The binder, a nanobody, covers a largely helical patch on PTS sugar transporter subunit IIB from Bacillaceae. The sequence shown may be just one domain of that protein.

Target: MNILLCCAAGMSTSLLVTKMEASAKEQGLECKIWAVSAEQVKNNIDDASVLLLGPQVRYLLPQMKKLGEEKNVSVDSINPVHYGMCNGAEVLKTAISLAKQ

Starting nanobody: QVQLQESGGGLVQPGGSLTLSCAASGYTLRAYNSGWFRQAPGKENEGVAAIEVIGGATTYADSVKGRFTISRDNAKDTVYLRMNSLKPEDTAIYYCASLRINLVTKEYTTYWGQGTQVTVSS

A model of the two together, with the target as the first chain:
């Protein structure tokens, strides 16, 4: 499962990805998890199963949902407090739930 | 080893206000991020608010936005949650959380407080 994050650059995003990878490993899930800026989503979305938006770019959700429909990629936003606390397990759970659709 | 202690909970009428405090003690580097979570009986733990140490950016659950304010005092290593316009639905045990580097493992680790009860009823 390939999980693409669209987030503002920063230490919180890098740490969130690390925590998501750790949670996936504990569950025995094979996941690729990476983050890009909004401008790079089009170059990356073909490789993704799901796209999650960080709170700083939540305003782009309608545009990204349209792109996701074209690319057969499920799109949603990350719970702001899960992002703020780098709760990788909960963000991963959101991605898995979203991929089921 | 950092220890977190919440205070300021209690019984309040609907529409009332409370301010929760979370004081950190022990050996640690300052928080990277801090937050408040709550758990009502029979419900899962819900994130309420978070604040980044660098830049001071805040995030809130939709259910509390506009009513609750998270803030911090870095000198006291203390995080606050000011709660206004309280509703019965806000009744829960409130926990503070702090994301910090563990000085032994060098990993960012979430530390949790013991919780403080907030009850909103007539």
């Amino acid at each position: 499962m390939n999980i693409l994050l669209c987030c503002a650059a920063g230490m919180s995003t890098s740490l969130l990805v690390t925590k998501m990878e750790a949670s996936a490993k504990e569950q025995g899930l094979e996941c690729k998890i990476w983050a890009v800026s909004a401008e790079q989503v089009k170059n990356n979305i073909d490789d993704a199963s799901v796209l999650l938006l960080g709170p700083q770019v939540r305003y782009l959700l309608p545009q990204m949902k349209k792109l996701g429909e074209e690319k057969n990629v499920s799109v949603d936003s990350i719970n702001p407090v899960h992002y703020g606390m780098c709760n990788g397990a909960e963000v991963l759970k959101t991605a898995i739930s979203l991929a089921k659709q | 080893q950092v220890q977190l202690q919440e205070s300021g909970g209690g019984l309040v009428q609907p529409g009332g206000s409370l301010t929760l405090s979370c004081a950190a003690s022990g050996y640690t580097l300052r928080a990277y991020n801090s937050g408040w979570f709550r758990q009502a009986p029979g419900k899962e733990n819900e994130g309420v608010a978070a604040i980044e140490v660098i830049g001071g950016a805040t995030t809130y659950a939709d259910s509390v936005k506009g009513r609750f304010t998270i803030s911090r005092d870095n000198a006291k290593d203390t995080v606050y949650l000011r709660m206004n316009s309280l509703k019965p639905e806000d009744t829960a045990i409130y926990y503070c959380a702090s994301l910090r580097i563990n000085l032994v493992t060098k990993e960012y680790t979430t530390y949790w407080g013991q919780g403080t009860q907030v009850t909103v009823s007539s």

On the target, the patch comprises Met11, Ser12, Leu15, Lys19, Arg58, Pro80, Val81, Tyr83, Gly84 and Met85 in helices, and Pro55, Gln56 and Cys86 in loops. All mutations are in the binder, which is numbered sequentially rather than by an antibody scheme. Every structure and every change in binding described here is computed, and none has been measured.

Each variant is built on the running best and compared with it. At first that is the starting nanobody, which the model cannot place reliably on the target.

## Variant 1: Gly35Val

Gly35, in CDR1, has no known contacts. The model suggests that Gly35Val, which adds a branched side chain, lowers affinity. The placement stays uncertain, so contacts cannot explain the drop.

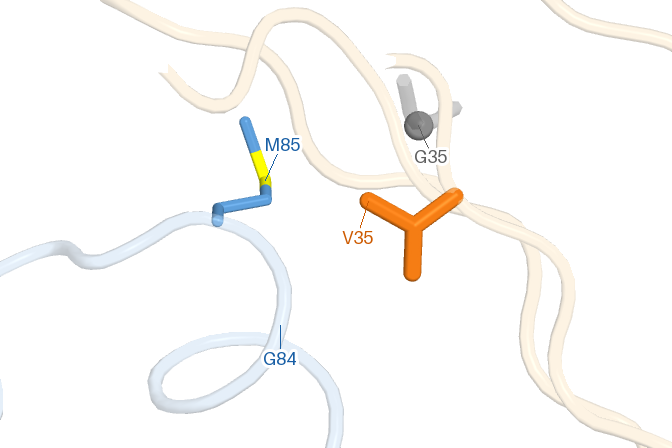
Gly35Val near target Gly84 and Met85, with the old residue gray, the new one orange and target residues blue. Only one of the repeated predictions is pictured each time, with dashes for its possible hydrogen bonds; the text goes by what most predictions agree on, which may be fewer bonds.

## Variant 2: Asn33Leu + Tyr108Arg

Asn33 in CDR1 and Tyr108 in CDR3 have no established partners. The pair is predicted to be affinity-reducing. One mutation removes a polar amide and the other trades a ring for a charge, but their effects cannot be separated.

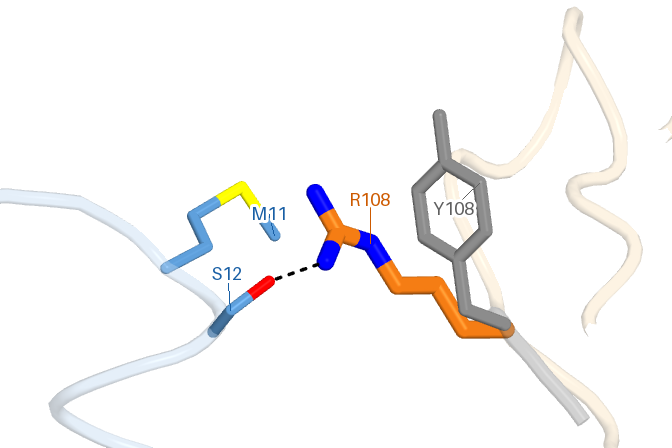
Tyr108Arg with target Met11 and Ser12.

## Variant 3: Ser98Val + Leu99Phe

These CDR3 neighbors also lack assigned contacts. Relative to the running best, predicted binding deteriorates. The loop becomes bulkier and more hydrophobic without finding a definite site.

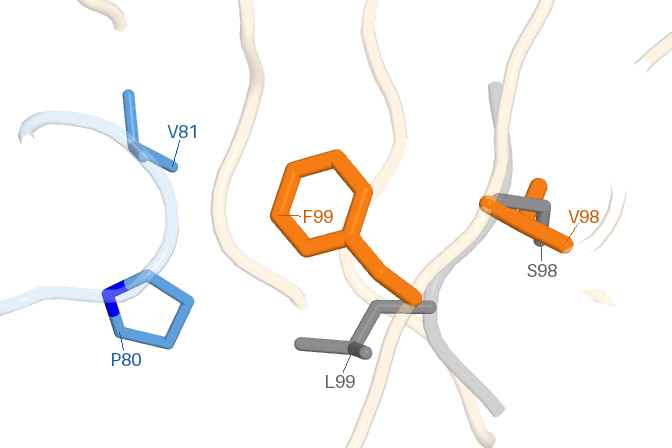
Ser98Val + Leu99Phe with target Pro80 and Val81.

## Variant 4: Ala97Tyr + Leu99Trp

Two aromatic rings replace aliphatic CDR3 side chains whose partners are unknown. Modelled recognition of the target is poorer. No dependable interface emerges to show why.

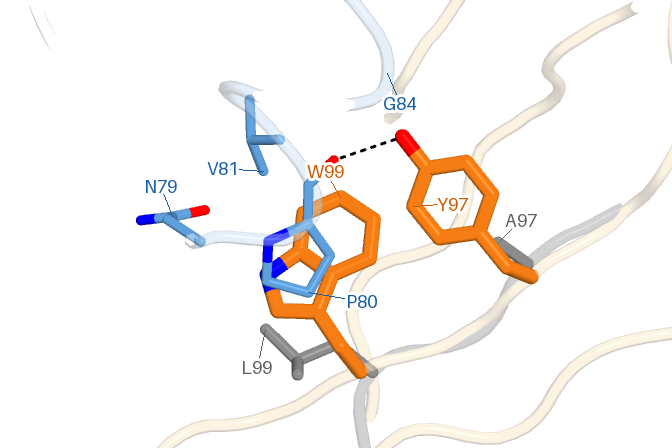
Ala97Tyr + Leu99Trp with target Asn79, Pro80, Val81 and Gly84.

## Variant 5: Ala97Trp

Here Ala97, at the base of CDR3, changes alone. The model puts affinity lower than before. The binder remains unplaced, and the large indole may simply be hard to accommodate.

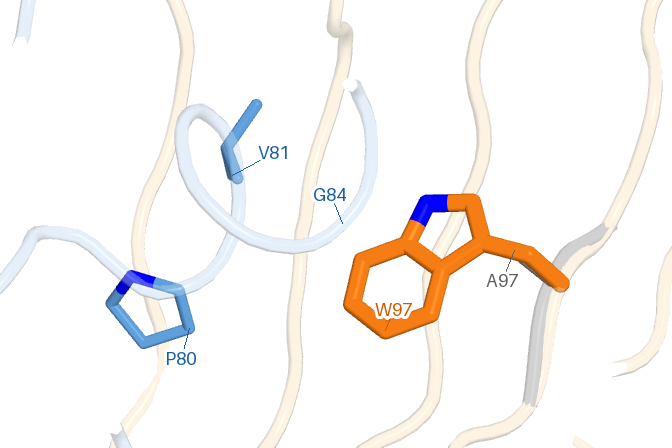
Ala97Trp with target Pro80, Val81 and Gly84.

## Variant 6: Ala97Met

The same alanine becomes a flexible, unbranched methionine. This mutation is computed to reduce affinity, again without a trustworthy structure. Tyrosine, tryptophan and methionine are all larger than alanine, which suggests limited room at position 97.

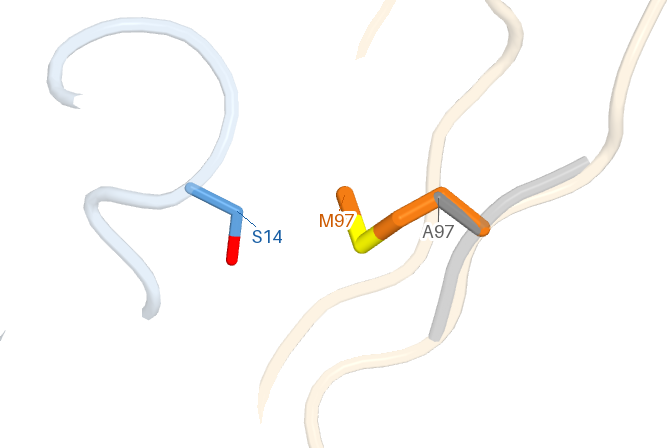
Ala97Met with target Ser14.

## Variant 7: Asn33His + Leu103Ala

Neither Asn33 nor CDR3's Leu103 has a defined contact. Predicted binding weakens. With the docking unresolved, either the new imidazole or the shortened side chain could be responsible.

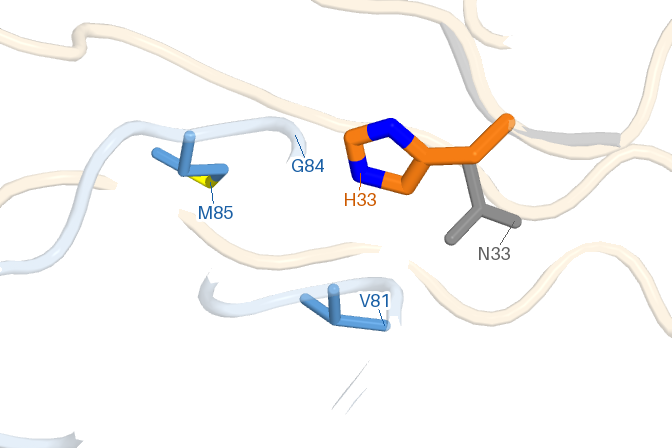
Asn33His with target Val81, Gly84 and Met85.

## Variant 8: Asn33Glu + Gly35Leu

A negative charge and a bulky side chain enter CDR1, at positions without known partners. Recognition is expected to be poorer. The model offers no reliable contacts to account for it.

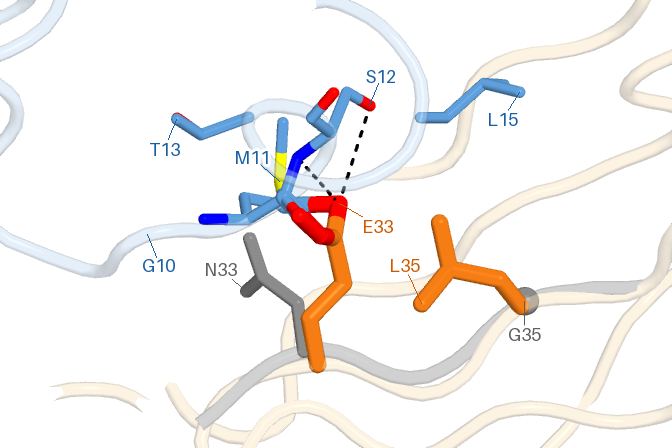
Asn33Glu + Gly35Leu with target Gly10, Met11, Ser12, Thr13 and Leu15.

## Variant 9: Gly35Ser

Gly35, still without assigned contacts, gains a small polar side chain. The model suggests lower affinity, and the placement stays uncertain. Since serine, valine and leucine variants all fall short, this position may need glycine's small size or backbone freedom.

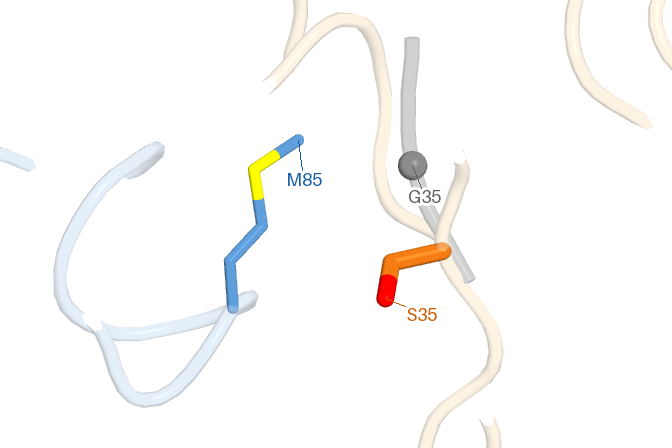
Gly35Ser with target Met85.

## Variant 10: Tyr108Phe + Thr110Ile

Two CDR3 residues with no established partners each lose a hydroxyl. The pair is predicted to be affinity-enhancing and becomes the running best.

The binder now settles into a definite position. Phe108 lies against target Met11 and Leu15, and its backbone hydrogen-bonds to Lys19, while Ile110 rests on target Asn87. A nonpolar ring plausibly suits the methionine and leucine, since it has no hydroxyl to strip of water. This variant alone cannot divide the credit.

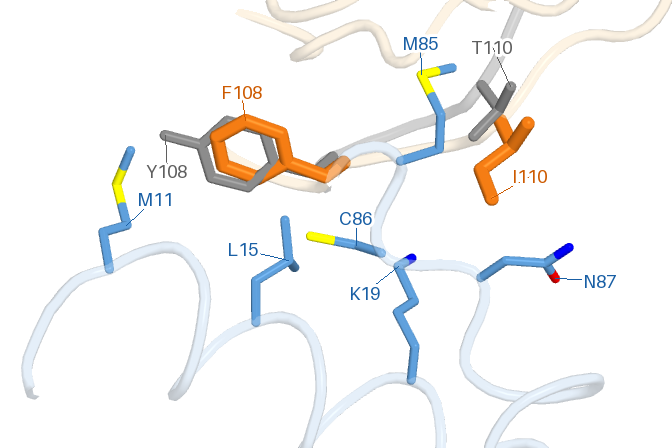
Tyr108Phe + Thr110Ile with target Met11, Leu15, Lys19, Met85, Cys86 and Asn87.

## Variant 11: Thr59Trp

Thr59, in CDR2, sits against target Pro80. Relative to the running best, predicted binding deteriorates sharply. The model can no longer place the binder with confidence. Aromatic rings often pair well with proline, but tryptophan's double ring may be too broad for this spot.

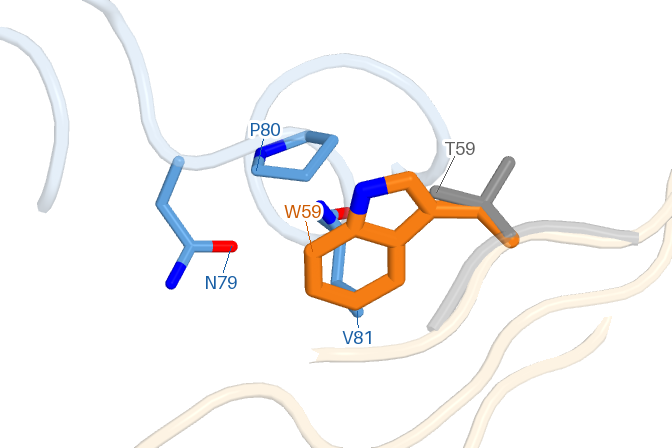
Thr59Trp with target Asn79, Pro80 and Val81, superposed on the earlier design's pose.

## Variant 12: Tyr32Leu + Ile110Asn

Tyr32, in CDR1, grazes target Met11 and Ser12, and Ile110 contacts target Asn87. Modelled recognition is much poorer, and the defined binding position is lost. Removing the ring or putting an amide at 110 could each disturb the fit, and the pair does not reveal which matters.

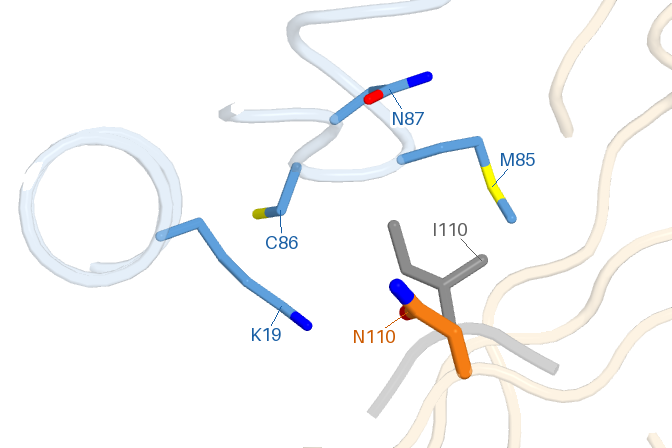
Ile110Asn with target Lys19, Met85, Cys86 and Asn87.

## Variant 13: Tyr32Arg + Thr59Tyr

Tyr32 again starts with only light contact to target Met11 and Ser12, and Thr59 leans on Pro80. The model suggests much higher affinity, and both mutations enter the running best.

Arg32 just brushes target Met11, but Tyr59 spreads across Pro55, Pro80, Tyr83 and Gly84. Elsewhere, binder Ala50 now meets target Gly84, and binder Glu52 hydrogen-bonds to target Ser12. Binder Phe37 lets go of target His82, and Phe108 of Met11.

Prolines and a glycine offer surfaces that a flat ring can cover closely, and tyrosine is narrower than tryptophan. The contacts therefore point toward Tyr59, although its effect is not isolated from that of Arg32.

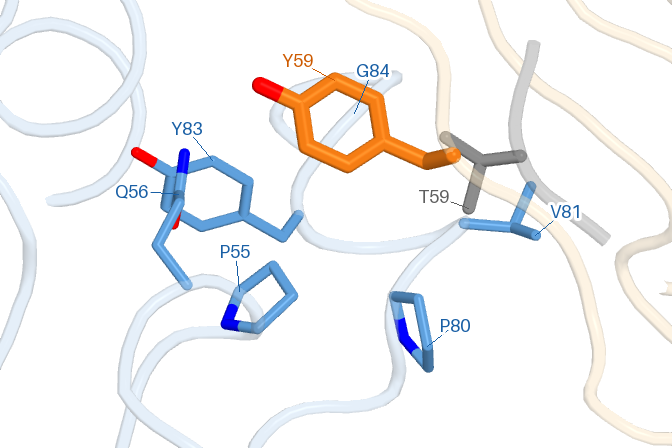
Thr59Tyr with target Pro55, Gln56, Pro80, Val81, Tyr83 and Gly84.

## Variant 14: Arg32Val + Tyr59Thr

Arg32 lightly touches target Met11, while Tyr59 covers the pocket of Pro55, Pro80, Tyr83 and Gly84. The pair is predicted to be strongly affinity-reducing.

Val32 has no lasting contact, and Thr59 only skims target Pro80 and Val81. The Ala50 contact with Gly84 and the Glu52 bond to Ser12 disappear, while Phe37 returns to His82. This reversal suggests that the tyrosine helps seat all of CDR2, though position 32 has again changed alongside it.

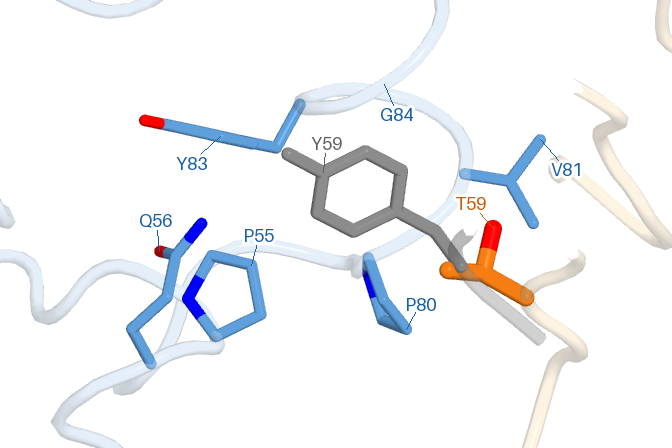
Tyr59Thr with target Pro55, Gln56, Pro80, Val81, Tyr83 and Gly84.

## Variant 15: Ile110Thr

In the running best, Ile110 now makes only a glancing contact with target Met85. Restoring the original threonine improves predicted binding, and the mutation is kept.

Thr110 touches Met85 just as lightly, so contacts do not explain the gain. A small polar residue may suit this marginal position. The result also hints that Phe108 drove the gain in variant 10, although the rest of the binder has since changed.

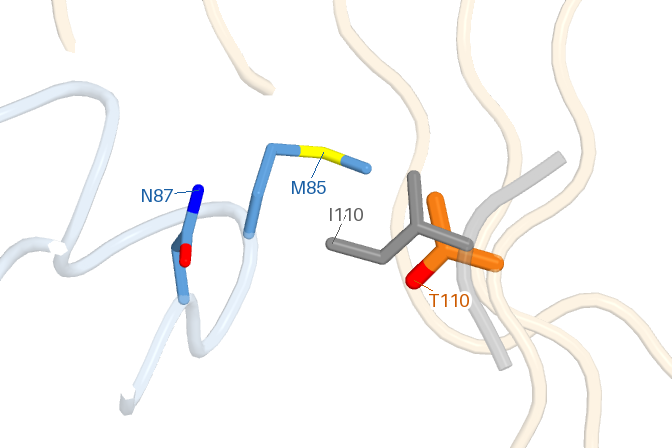
Ile110Thr with target Met85 and Asn87.

## Variant 16: Gly35Val

This mutation is revisited in the current binder, where Gly35 lies just within reach of target Met85. Modelled recognition is far poorer, and the binder loses its reliable placement. A side chain here may crowd Met85 or neighboring binder residues, consistent with the other variants at this position.

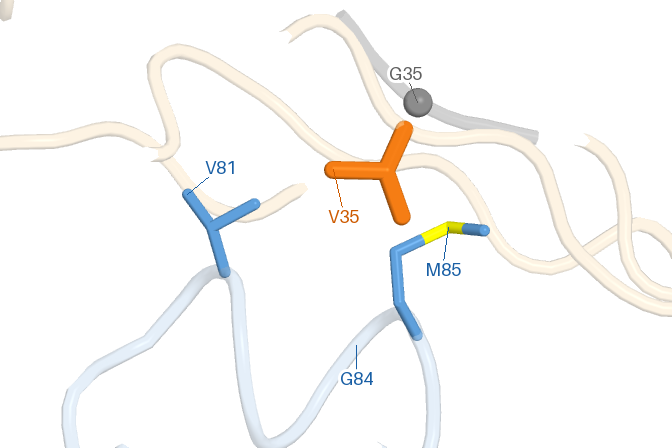
Gly35Val with target Val81, Gly84 and Met85, superposed on the earlier design's pose.

## Variant 17: Ala50Leu

Ala50, in CDR2, nestles against target Val81, Gly84 and Met85. The model suggests that Ala50Leu leaves affinity far lower, with no dependable docking. A methyl group probably fills the available space already, so leucine would push the two surfaces apart.

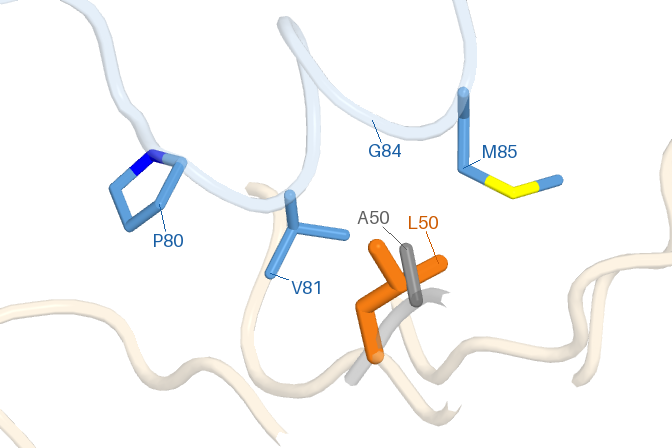
Ala50Leu with target Pro80, Val81, Gly84 and Met85.

## The final design and what this target wants

The best design overall is variant 15, which differs from the start by Tyr32Arg + Thr59Tyr + Tyr108Phe. It is predicted to bind far better than the start, through a confidently modelled interface.

Final nanobody: QVQLQESGGGLVQPGGSLTLSCAASGYTLRARNSGWFRQAPGKENEGVAAIEVIGGATYYADSVKGRFTISRDNAKDTVYLRMNSLKPEDTAIYYCASLRINLVTKEFTTYWGQGTQVTVSS

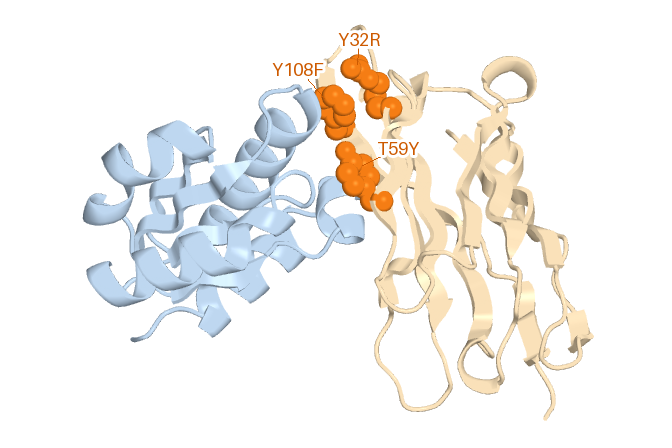
The final complex, with the target pale blue, the binder pale orange and side chains that differ from the start as orange spheres.

The predictions favor aromatic rings at two binder positions. Tyr59 covers target Pro55, Pro80, Tyr83 and Gly84 and hydrogen-bonds to Gln56. Phe108 rests on target Leu15, with a backbone hydrogen bond to Lys19. Arg32 accompanies them, though its own contribution is unresolved.

Around target Val81, Gly84 and Met85, the predictions favor a close fit, with alanine at binder position 50 and glycine at 35. Binder Phe37, in the framework, adds nonpolar contact with Val81 and Met85, and Leu99 meets target Cys86.

Polar groups complete the modelled interface. Binder Asn33 hydrogen-bonds to the backbone of target Gly84, Glu52 bonds to Ser12, and framework Asp62 forms a salt bridge with Arg58. None of these three is tested by a single mutation.

The predictions disfavor larger side chains at binder positions 35, 50 and 97, tryptophan at 59, and isoleucine in place of Thr110 in the final setting. They favor well-fitted rings at 59 and 108, with small residues where the binder approaches the Gly84 helix most closely.